# Minibinder design against Brucella invasion protein B

The target was invasion protein B homolog BruAb1_0366 from Brucella abortus biovar 1.

Target sequence: ASLPGGASTLQETYQDWTVSCQSQKDTTACVMRQEQSSAQTGQRVLTAELRNVAGGKVDGVLLMPFGLDLAKGASLKIDDTAGPNLTFSTCLPQGCLAPVSFDAKQVAALKSGTNINVTTTALSPSQPVAFKISLKGFGAALDRIQALTK

Starting binder sequence: SEEEFQKKLFKFIEELRESGEITEKMEKFYKKIFREYGPDALQQWFYVMSQNGGKYAKAHKKLLDFFLKNYN

Nothing here was measured; every structure and outcome is a computed prediction.

## Round 1: Y37R/Q43K/N52Q

When we introduced Y37R/Q43K/N52Q, what we saw was tighter predicted binding. In binder helix 2, Arg37 lay against target Phe66, as tyrosine had. In helix 3, Lys43 rested on target Gln43, whereas glutamine had hydrogen-bonded to that residue and touched target Thr41. In the following loop, the longer Gln52 kept asparagine's contact with target Val129 and its hydrogen bond to the Ala130 backbone.

No single swap could be credited. The variant became the template, the best design so far, on which further swaps were made.

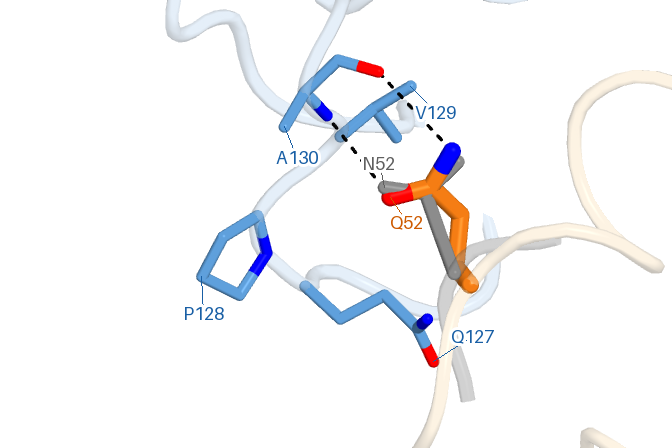
N52Q beside target Gln127, Pro128, Val129 and Ala130, with the old side chain gray, the new one orange and target residues blue. The close-ups each come from a single predicted structure, whose polar contacts are dashed; the text counts only contacts that most of the models share.

## Round 2: R37W

When the binder took on R37W, its predicted engagement with the target was impaired. Tryptophan, like arginine, leaned on target Phe66, while binder His60 lost contact with target Pro125. An aromatic neighbor need not call for an aromatic partner, and a flexible, charged chain may have suited this spot better. The template kept Arg37.

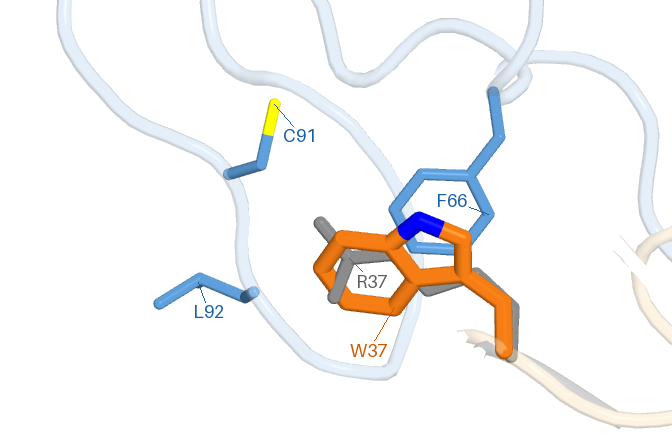
R37W near target Phe66, Cys91 and Leu92.

## Round 3: K25N/W45N/H60Y

K25N/W45N/H60Y, when placed in the template, left predicted binding where it was. In binder helix 3, Trp45 had covered target Phe66, Gly67, Leu68 and Ala122. The small, polar Asn45 instead hydrogen-bonded to the Phe66 backbone, as binder Gln44 now did too. Binder position 25 still grazed target Ser124, and Tyr60 replaced histidine against target Pro125.

The new hydrogen bonds may have offset the lost packing. None of these swaps was kept.

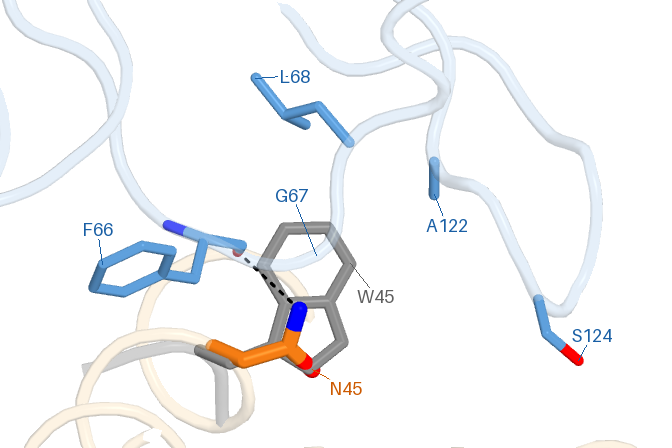
W45N among target Phe66, Gly67, Leu68, Ala122 and Ser124.

## Round 4: W45M/M49Q/G53Q

Carrying W45M/M49Q/G53Q, the binder was predicted to bind the target as before. Binder Met45 reached only Gly67 of the target patch that tryptophan had covered. One helical turn along, Gln49 exchanged methionine's packing against target Ala122, Pro125 and Gln127 for a hydrogen bond to Gln127. In the binder loop, Gln53 merely brushed that residue, losing glycine's backbone hydrogen bond.

Fresh contacts, including binder Met26 against target Ser124, perhaps compensated. The template was unchanged.

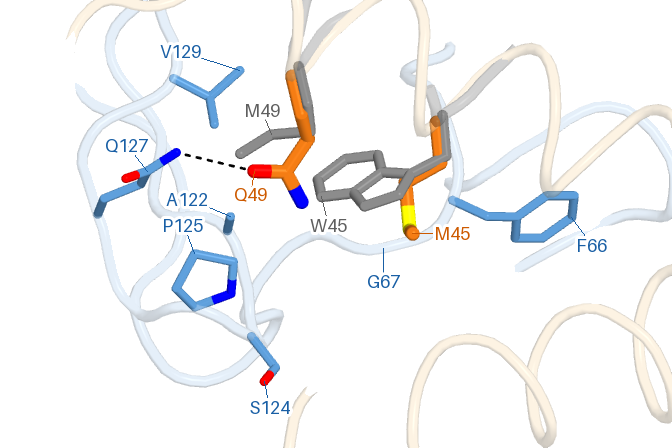
W45M/M49Q with target Phe66, Gly67, Ala122, Pro125 and Gln127.

## Round 5: I33L

The I33L variant was predicted to bind more strongly than the template. In binder helix 2, Ile33 had made no lasting target contact, and leucine only skimmed target Phe66. Binder Gln44 gained a backbone hydrogen bond to target Gln43, but that bond had also appeared in rounds 2 to 4 without improvement.

The contacts thus explained little. Leucine generally favors helices more than the beta-branched isoleucine, so it may have steadied the fold. Leu33 joined the template.

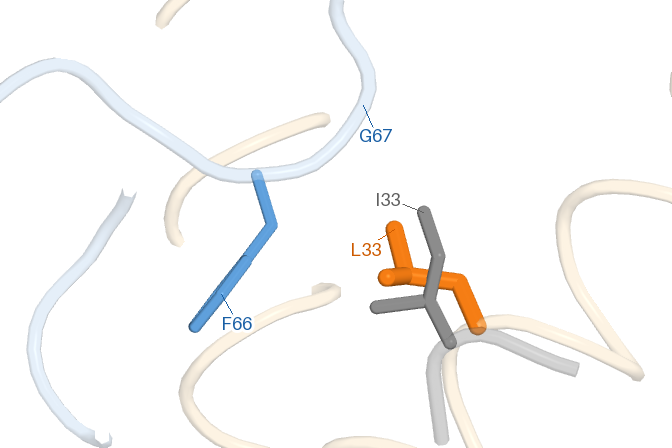
I33L near target Phe66 and Gly67.

## Round 6: E2R

Against the target, the E2R variant performed on par with the template in the predictions. The swap reversed a charge in binder helix 1, where neither side chain held a target contact. Binder Leu68 newly met target Gln40, without evident benefit. The template stayed as it was.

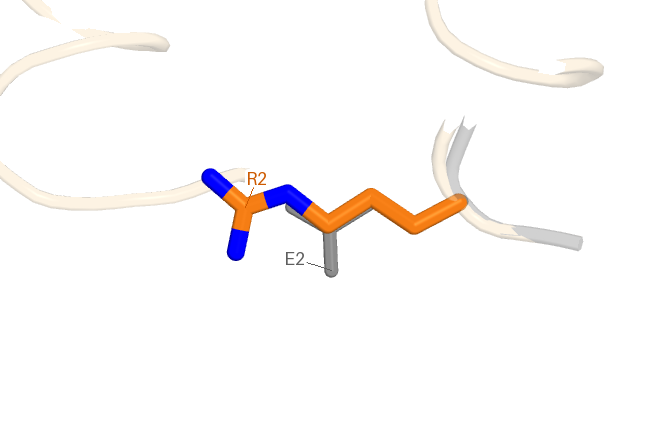
E2R, with no target residue close enough to be drawn.

## Round 7: R37F/D40E/Q52N

When we introduced R37F/D40E/Q52N, we saw much looser predicted binding. Binder Phe37 remained against target Phe66, and Glu40 in helix 3 kept aspartate's backbone hydrogen bond to target Gln43. The shorter binder Asn52 still touched target Val129 but no longer bonded to Ala130. Elsewhere, binder Val48 parted from target Phe131.

A poorer hold on this target strand plausibly contributed, as might another ring at position 37. The swaps were discarded.

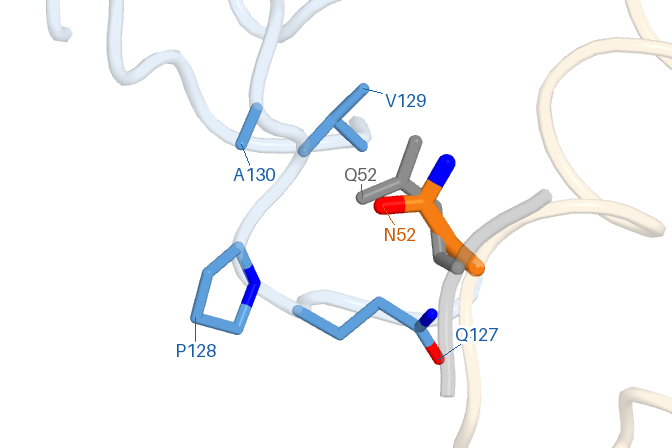
Q52N beside target Gln127, Pro128, Val129 and Ala130.

## Round 8: D40N/K43T/W45V

Once the binder took on D40N/K43T/W45V, its modelled engagement was impaired. Within binder helix 3, Asn40 and Thr43 both hydrogen-bonded to target Gln43, but lysine's reach to target Thr41 was gone. Binder Val45 retained only target Phe66 from tryptophan's patch, and binder Gln52 lost its bond to target Ala130.

Threonine and valine are short and beta-branched, so they may have cost both packing and helix stability. The template was retained.

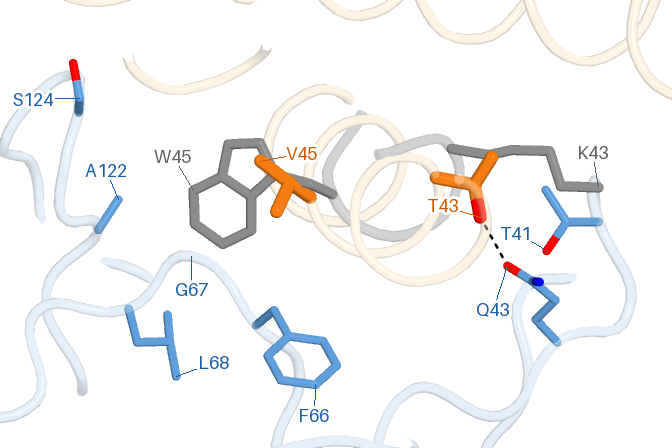
K43T/W45V with target Thr41, Gln43, Phe66, Gly67 and Ala122.

## Round 9: K25N/Q44D/M49I

Placed in the template, K25N/Q44D/M49I shifted predicted binding unfavorably. Binder Gln44 had made backbone-mediated hydrogen bonds with target Gln43 and Arg44 while resting on Pro65. Aspartate traded all this for a salt bridge to target Arg44. Binder Ile49 only grazed target Ala122, Gln127 and Val129, losing methionine's closer fit, while Asn25 stayed marginal at target Ser124.

The charge pair apparently could not repay what the longer side chains had supplied. Nothing was carried forward.

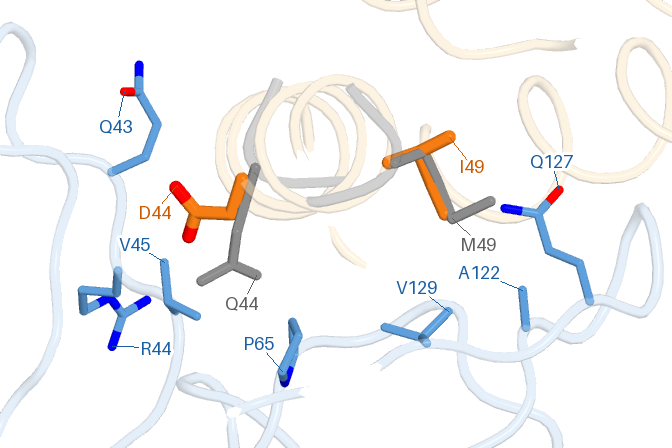
Q44D/M49I with target Gln43, Arg44, Pro65, Ala122, Gln127 and Val129.

## Round 10: K25N/M26Y/Y47L

With K25N/M26Y/Y47L, the binder was predicted to bind far less readily. In helix 2, Asn25 brushed target Ser124 and Pro125, while Tyr26 kept methionine's Pro125 contact and added a hydrogen bond to target Gln127. In helix 3, Leu47 still met target Ser38 and Val45 but touched Gln43 instead of Thr41.

Binder Lys43 also lost target Thr41, and binder Asp40 and Gln44 lost their backbone hydrogen bonds to target Gln43. Removing the Tyr47 ring may have unsettled this region, though the bulkier Tyr26 could share the blame. The variant was dropped.

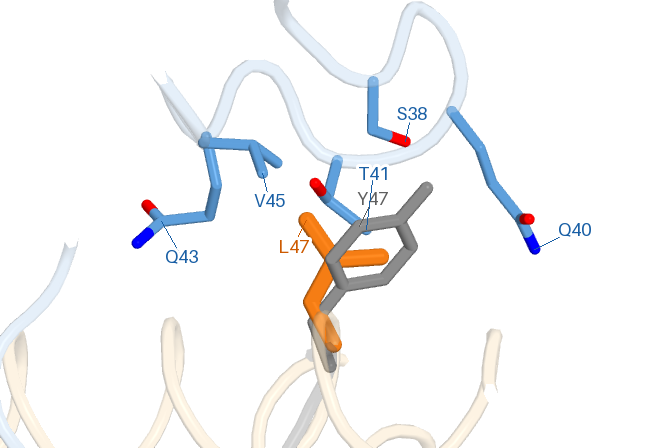
Y47L among target Ser38, Gln40, Thr41, Gln43 and Val45.

## Round 11: E2R/S19K/W45F

Assessed against the target, the E2R/S19K/W45F variant was computed to bind more strongly than the template. Binder positions 2 and 19, both in helix 1, had no persistent target contact before or after. Binder Phe45 stayed over target Gly67 and Ala122 while giving up target Phe66 and Leu68.

Glycine leaves its backbone exposed, and the smaller ring may have fitted that surface more neatly. E2R alone had been neutral, but S19K or the combined rise in positive charge could also have mattered. All three swaps entered the template.

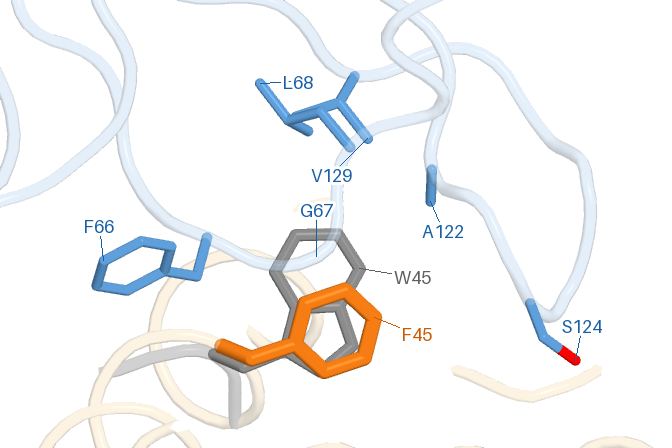
W45F with target Phe66, Gly67, Leu68, Ala122, Ser124 and Val129.

## Round 12: K25E

The K25E variant was predicted to perform on par with the template. Glutamate, like lysine, made only glancing contact with target Ser124, suggesting that charge mattered little at this edge of binder helix 2. Binder Ala41 lost target Phe66 without evident cost. Lys25 stayed.

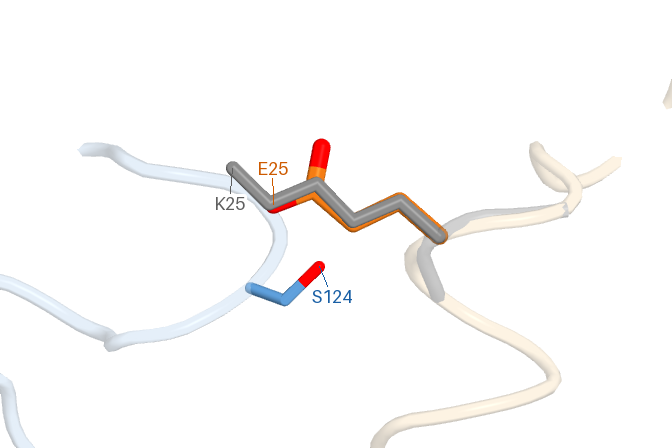
K25E beside target Ser124.

## Round 13: F29H/K43Q/L64F

When we introduced F29H/K43Q/L64F, predicted binding held steady. In binder helix 2, the more polar ring of His29 kept phenylalanine's contacts with target Gly67, Leu123 and Ser124. Binder Gln43 preserved lysine's contacts with target Thr41 and Gln43. In helix 4, Phe64 settled against target Gln40 and Thr41, which leucine had scarcely reached.

Losses elsewhere, including binder Tyr47 from target Thr41 and binder Val48 from target Pro65, may have cancelled that gain. The template stood.

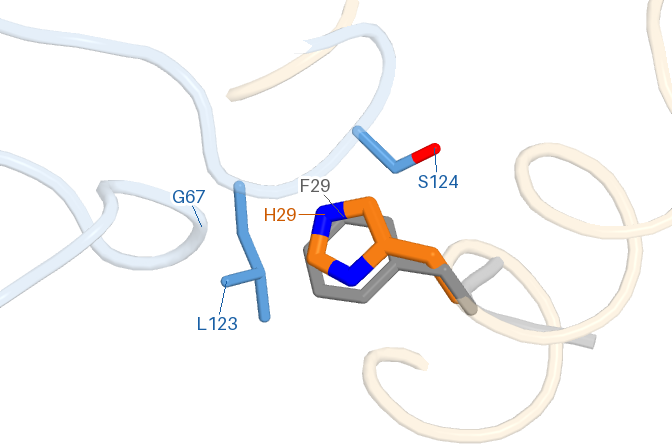
F29H with target Gly67, Leu123 and Ser124.

## Round 14: F29H/Q52N/L64F

When the binder took on F29H/Q52N/L64F, its expected engagement was impaired. Binder His29 again preserved the ring's contacts, and Phe64 lay against target Thr41. Binder Asn52 kept both target Val129 and the Ala130 hydrogen bond, but binder Asp40 and Lys43 lost their hold on target Gln43.

Comparison with round 13 cast suspicion on Q52N, although position 43 also differed and the contacts of Asn52 offered no explanation. These swaps were not adopted.

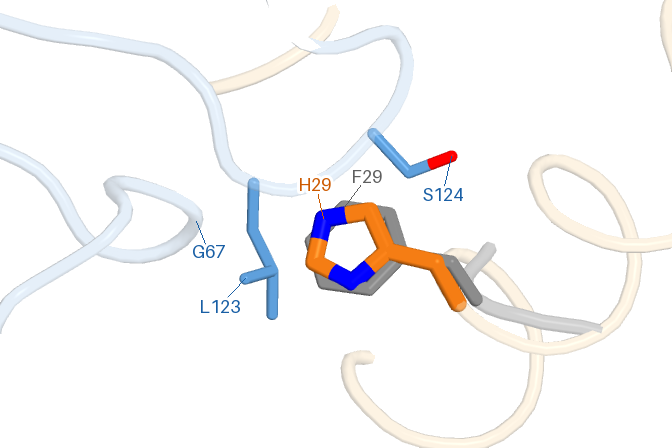
F29H beside target Gly67, Leu123 and Ser124.

## What the target wants from a binder

The best design came from round 11. It carried E2R/S19K/I33L/Y37R/Q43K/W45F/N52Q and was predicted to bind far better than the start, with a confidently modelled interface.

Final binder sequence: SREEFQKKLFKFIEELREKGEITEKMEKFYKKLFRERGPDALKQFFYVMSQQGGKYAKAHKKLLDFFLKNYN

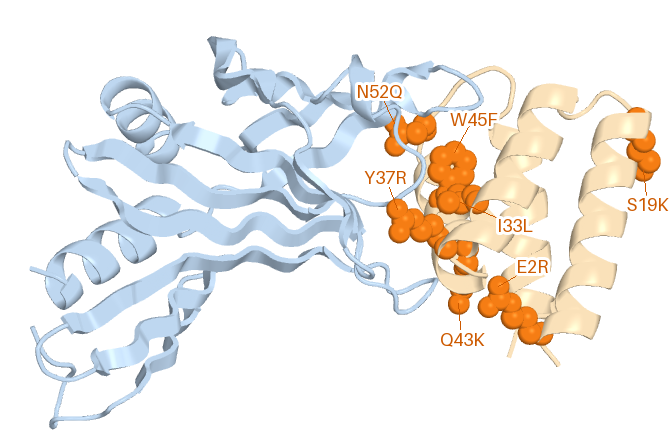
The final complex, with the target pale blue, the binder pale orange and side chains that differ from the start as orange spheres.

The predictions favored an interface centered on binder helix 3. There, Gln44 supplied hydrogen bonds around target Gln43 and Arg44, Phe45 covered target Gly67 and Ala122, and Tyr47 spanned target Ser38, Thr41 and Val45. Hydrophobic Val48 met target Pro65 and Phe131, and flexible Met49 reached target Ala122, Pro125 and Gln127. Position 45 did not need tryptophan's bulk.

Around this core, the favored binder had glutamine at 52 along the target's Val129 and Ala130, leucine at 33, arginine at 37, a long polar chain at 43 and a ring at 29. Its Met26, Tyr56 and His60 gathered around target Pro125. Charge reversal at binder position 2 or 25 alone made little difference.

The predictions argued against aromatics at binder position 37, most directly tryptophan. More tentatively, because they came only in combinations, they disfavored Asn52, Asp44, Leu47, Tyr26 and beta-branched residues at 43, 45 and 49.